# A nanobody against a Cyanophyceae plasmid stabilization system protein

The surface covered by this nanobody lies at the N-terminal end of its target, a plasmid stabilization system protein from Cyanophyceae. It comprises the tip of the chain, a short strand and neighbouring helical residues.

Target sequence: MTVQFREKALMAYETMPSSQKNRVSKVIKQLDVDKSQSLKSDKLEDTDTWVVRVDPTVRLLFKKTDQGFLIIDIIDRKKEDYS

Starting nanobody (VHH): QVQLVESGGGLVQPGGSLRLSCAASGFPFEKYYMTWVRQAPGKGPEWIAVIFQQFPMNRTDSTKGRFTISRDNAKNTLYLQMTSLKPEDTALYYCAKQKRLRAPFAYRGPGTQVTVSS

Backbone model:
């Protein structure tokens, strides 16, 4: 089982506070082990993109691949909802 | 003193496999991005993949799906598992450490030669 990162996702992870990094890391590890069975992931609006909640504001976006998962983004909804 | 020492290169036939290792010392290995780079004669360096903690990212499309970067923090060792090798993969392969994804290399090793030929 292989989990890969897109640059955007890794850059987002790099800038997170340590507590958020820890929660994100746990979700990714659970995704790798459980193959998303016990995660509350939802498929986004007729796309091949899946979303899982990390905490109340942070979302992990991923795609399923032949070899595992590709993490395409990590979004903080608190920052994205404000203009 | 920072050291990075690559090993596992050699001569291999097309379609073959190799596992490269990069033994690291002199720094807190788990806190750094670790990168594999290759350089073929007459070409510029090519960034193959980077790994931060347990989170790998492929950087070169031509090796995607054939090469897998990994690390063992208990052994301070970085790996590159290479499969389905092609003559085009012939190059000097070296590892490098980086503080941040877009930072310049803080240190790089001398490399290990991989030659794919029948």

On the target, M1 and T2 are in a loop, V3, Q4 and F5 in the strand, and E7, L10, M11, Y13, E14, S25 and I28 in helices. Numbering runs sequentially along each chain and follows no antibody scheme.

All structures and mutation effects here are inferred from computer predictions, not measured. Each variant mutates the current lead, the best nanobody so far. The first lead is the starting design, which cannot be placed on the target with confidence.

## 1. L101Q

Is the L101Q variant expected to gain or lose affinity compared with the current lead?

Prediction: It loses affinity. This CDR3 mutation trades a hydrophobic side chain for a polar amide, but neither design has a reliable pose to explain the loss.

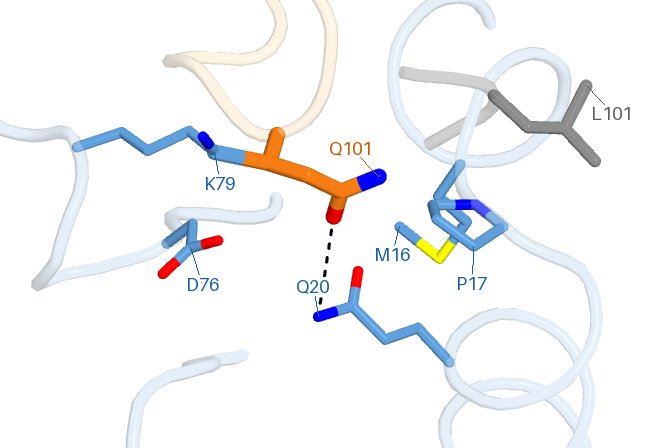
L101Q near target M16, P17, Q20, D76 and K79 (blue), with the old side chain (gray) overlaid on the pose of the new (orange). The close-ups each come from a single predicted structure, whose polar contacts are dashed; the text counts only contacts that most of the models share.

## 2. F55W

Is F55W predicted to bind better, worse or the same?

Prediction: About the same, so the lead stands. The larger CDR2 ring does settle against target F5, Y13, S25 and I28, suggesting room for an aromatic group but no clear reward for extra bulk.

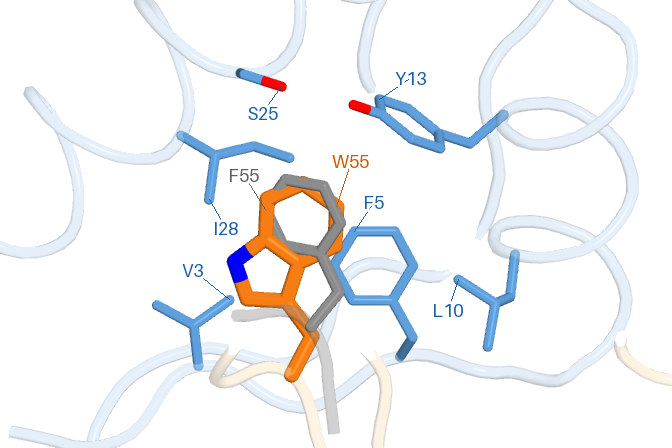
F55W among target V3, F5, L10, Y13, S25 and I28.

## 3. M57L and R100G

Are M57L and R100G together a help, a hindrance or neither for modelled binding?

Prediction: A hindrance. CDR2 gains a branched side chain, while CDR3 loses a positive charge and gains flexibility. The pose is uncertain, and either mutation could be responsible.

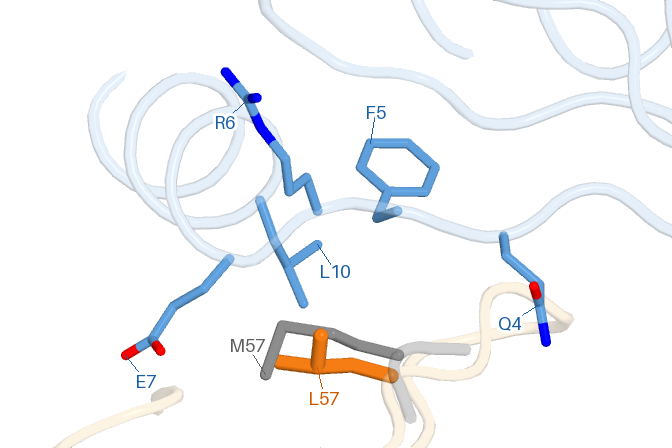
M57L beside target Q4, F5, R6, E7 and L10.

## 4. E30D and M57L

Does combining E30D with M57L raise or lower predicted affinity?

Prediction: It lowers it. E30D shortens an acidic side chain in CDR1. M57L recurs from the previous variant, which makes it a suspect, though it is not tested alone.

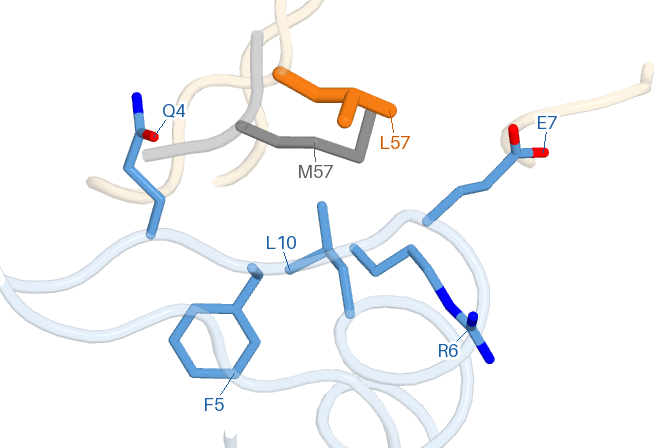
M57L with target residues Q4 to E7 and L10.

## 5. M57N

Should M57N bind better than the current lead, worse or the same?

Prediction: Worse. A short amide replaces the long, nonpolar methionine in CDR2, and no trustworthy contacts show why this hurts.

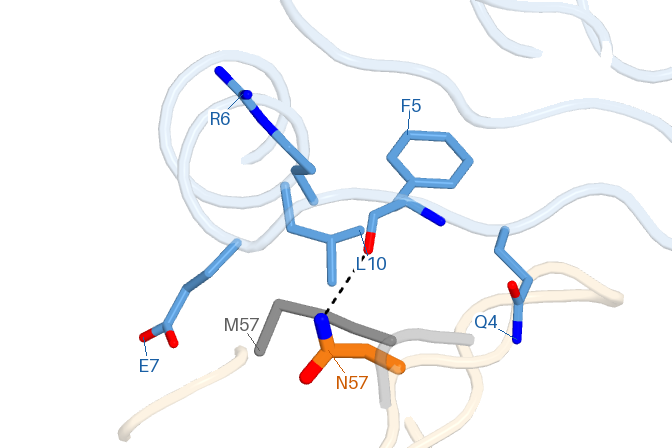
M57N near target Q4, F5, R6, E7 and L10.

## 6. M57D

What is the computed verdict on M57D: help, hindrance or neither?

Prediction: A hindrance. Aspartate adds a negative charge, but neutral asparagine also loses, so charge alone is an unlikely explanation.

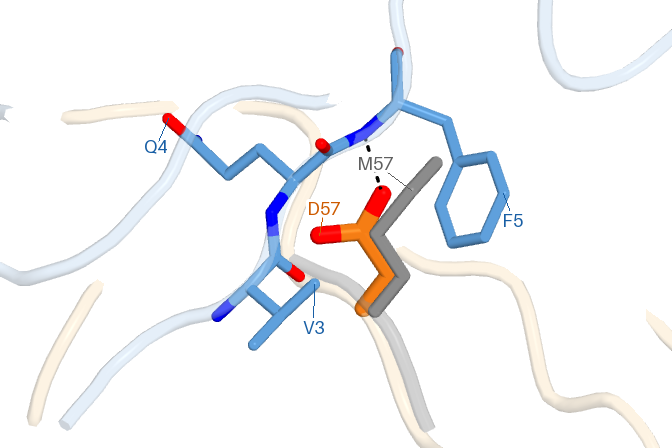
M57D near target V3, Q4 and F5, with the old binder overlaid on the new pose.

## 7. N58Y

Does the N58Y variant gain or lose modelled affinity?

Prediction: It loses affinity. A bulky ring replaces a small amide in CDR2. With the binder's placement unresolved, the cause remains open.

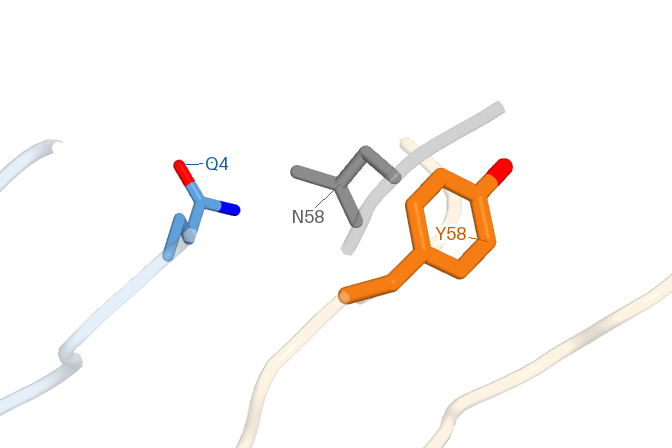
N58Y beside target Q4.

## 8. M57V and L101K

Is predicted binding better, worse or the same with M57V and L101K?

Prediction: Worse. The CDR2 side chain shortens and a hydrophobic CDR3 position becomes charged. Both polar replacements of L101 accompany losses, hinting that its nonpolar character matters, although M57V confounds this case.

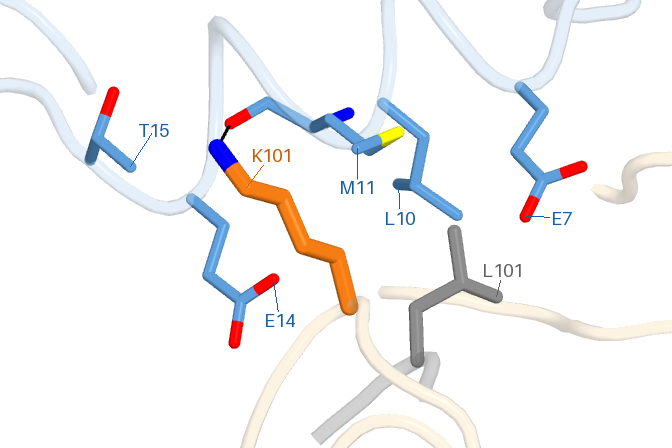
L101K near target E7, L10, M11, E14 and T15.

## 9. P56V and L101F

Should P56V with L101F help binding, hinder it or do neither?

Prediction: The pair hinders it. Valine removes proline's backbone constraint in CDR2, and phenylalanine adds bulk in CDR3. This variant gives no dependable pose and cannot by itself separate their effects.

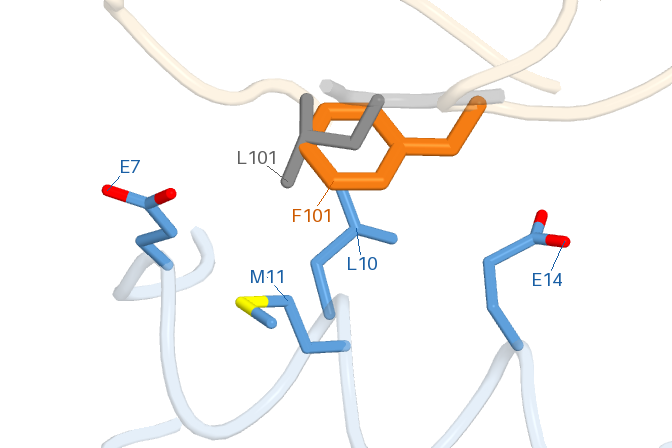
L101F beside target E7, L10, M11 and E14.

## 10. Y33G

Is affinity expected to rise or fall with Y33G?

Prediction: It falls. Glycine removes an aromatic side chain and can loosen CDR1. Either might matter, but the modelled complex is too uncertain to say.

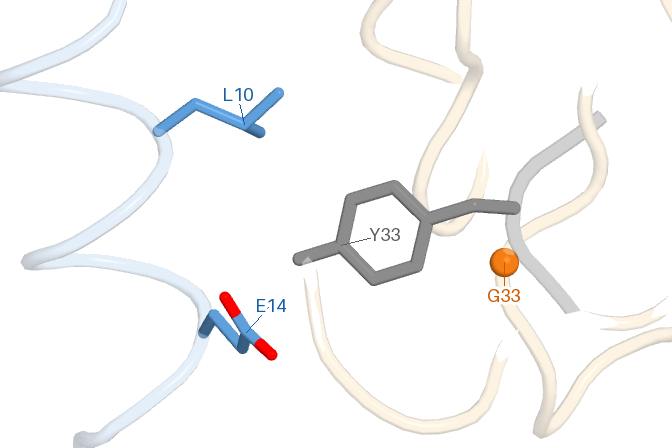
Y33G near target L10 and E14.

## 11. Y33F and F55N

Does the variant with Y33F and F55N come out better, worse or the same?

Prediction: Worse. CDR1 loses a hydroxyl and CDR2 an aromatic ring. Since tryptophan is tolerated at 55, losing the ring is a plausible cost, but neither mutation is isolated.

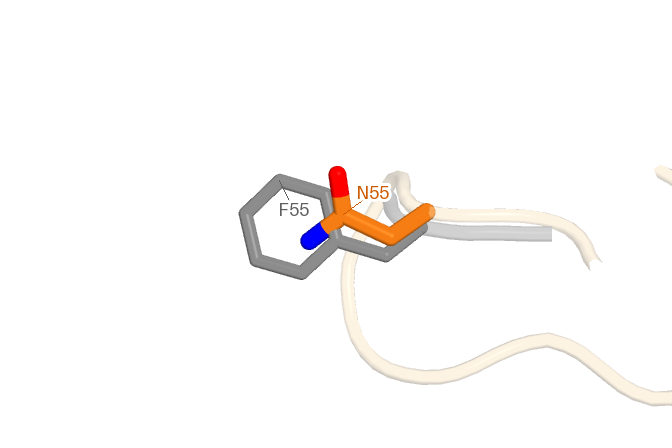
F55N, with the old binder overlaid on the new pose and no target residue close enough to draw.

## 12. M57R and R100V

Are M57R and R100V a predicted help, a hindrance or neither?

Prediction: A hindrance. Together they move a positive charge from CDR3 to CDR2. Net charge is conserved, and no reliable contacts account for the decline.

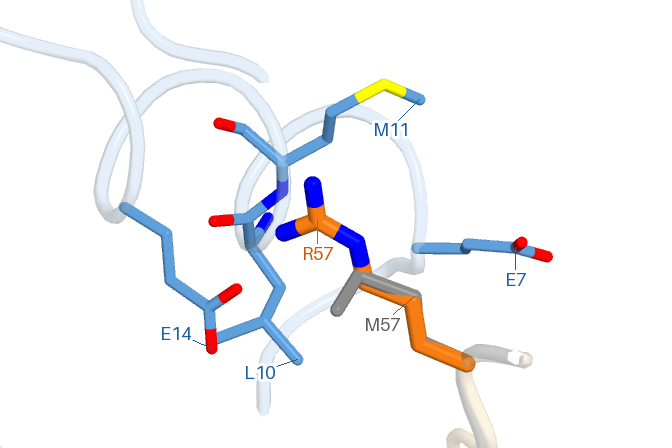
M57R near target E7, L10, M11 and E14, with the old binder overlaid on the new pose.

## 13. L101M and R102S

With L101M and R102S, does the nanobody gain or lose computed affinity?

Prediction: It loses affinity, leaving the starting design in the lead. Methionine keeps position 101 hydrophobic, while serine removes a CDR3 charge. The pose remains unsettled, and either could contribute.

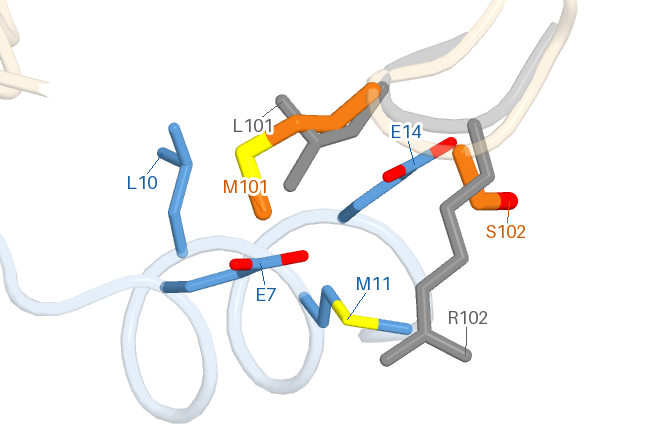
L101M and R102S beside target E7, L10, M11 and E14.

## 14. P56V

Is P56V alone predicted to bind better, worse or the same?

Prediction: Far better, and it becomes the current lead. Where there was no dependable pose, V56 in CDR2 now rests against target T2 and forms backbone hydrogen bonds with the backbone of target V3 and F5.

Proline lacks a backbone NH, so replacing it probably lets CDR2 pair with the target strand. Variant 9 differs from this one only by L101F, which implies that phenylalanine at 101 more than cancels the benefit.

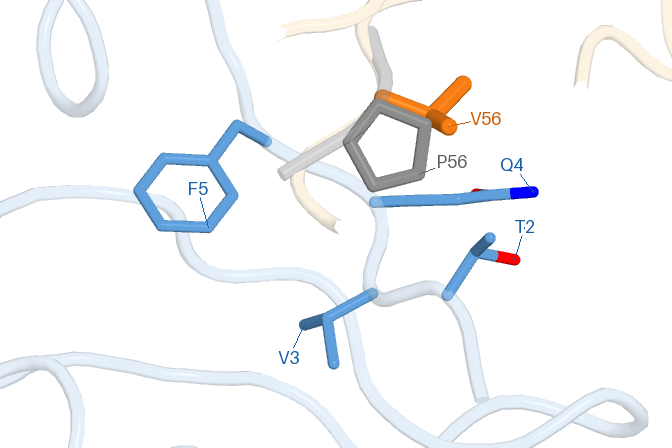
P56V alongside target T2, V3, Q4 and F5.

## 15. M57A

With V56 in place, is M57A a help, a hindrance or neither for modelled binding?

Prediction: A help, and it is carried forward. M57 lies against target R6 and E7, whereas A57 only grazes F5, E7 and L10. Meanwhile, binder R59 gains a salt bridge with target E7.

The very small side chain may make room for that pairing. The earlier replacements at 57 are all larger than alanine and all sit beside P56, so their losses need not conflict with this reading.

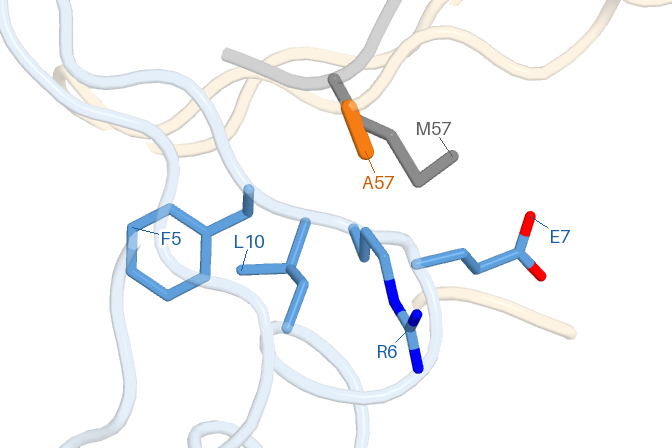
M57A near target F5, R6, E7 and L10.

## 16. F55Y and A106D

Do F55Y and A106D together raise or lower predicted affinity?

Prediction: They raise it, and both join the lead. Y55 keeps phenylalanine's packing against target F5, L10, Y13 and I28, adds V3, and hydrogen-bonds to S25. Position 106 in CDR3 makes no consistent target contact before or after.

Tyrosine seems suited to a hydrophobic patch with a polar partner nearby, but without separate variants the gain belongs to the pair.

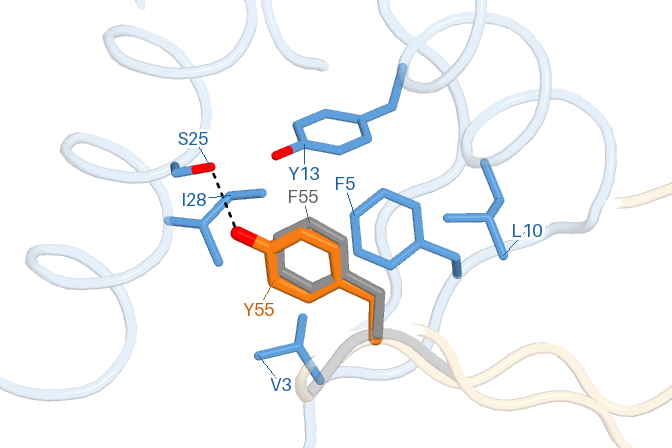
F55Y among target V3, F5, L10, Y13, S25 and I28.

## 17. Y55E

Should Y55E bind better than the current lead, worse or the same?

Prediction: Far worse, so Y55 stays. Tyrosine nestles among target V3, F5, L10, Y13 and I28 and bonds to S25, whereas the glutamate variant cannot be placed reliably. Losing the ring and bringing a charge to a hydrophobic patch probably both carry a cost.

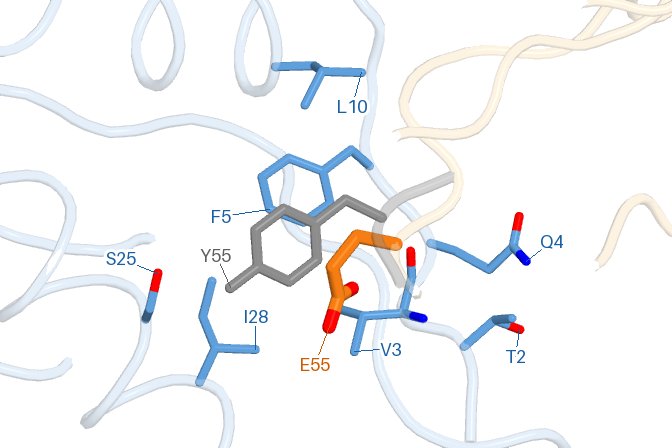
Y55E overlaid on the earlier design's pose, near target V3, F5, L10, S25 and I28.

## What the target wants from a binder

The best design overall is variant 16, carrying F55Y, P56V, M57A and A106D. It has a confidently modelled interface and is predicted to bind far better than the start.

Final sequence: QVQLVESGGGLVQPGGSLRLSCAASGFPFEKYYMTWVRQAPGKGPEWIAVIFQQYVANRTDSTKGRFTISRDNAKNTLYLQMTSLKPEDTALYYCAKQKRLRAPFDYRGPGTQVTVSS

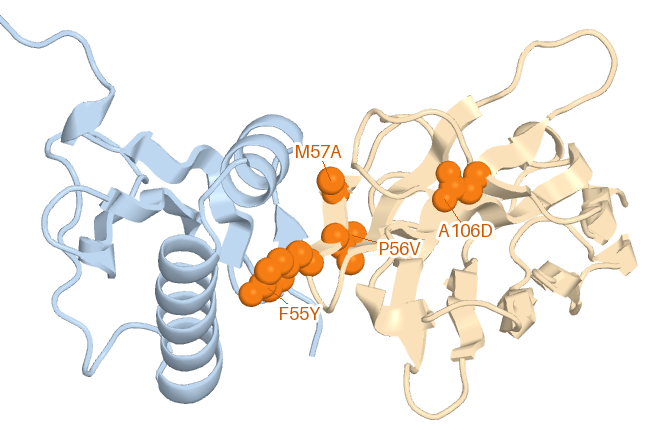
The final complex, with the target pale blue, the binder pale orange and side chains that differ from the start as orange spheres.

The predictions favor a CDR2 that pairs with the target strand, through backbone hydrogen bonds from binder Q54 to target V3 and from binder V56 to target V3 and F5. They also favor an aromatic residue at 55 for the hydrophobic patch, with tyrosine able to reach target S25. Alanine suits 57, alongside an R59 that forms a salt bridge with target E7.

CDR1 and CDR3 cover the helical surface in the final model. Aromatic Y33 lies against target L10 and E14 and hydrogen-bonds to E14. Aliphatic L101 contacts target E7, L10 and M11, with a backbone hydrogen bond to E14. The flanking arginines meet acidic residues: R100 rests against target E14, while R102 forms a salt bridge with target E7 and touches M11. Their individual contributions are untested, as is that of binder D106.

The predictions disfavor proline at 56 and glutamate at 55 most strongly, and also argue against glutamine or phenylalanine at 101. At least in the starting background, they disfavor glycine at 33, asparagine or aspartate at 57, and tyrosine at 58.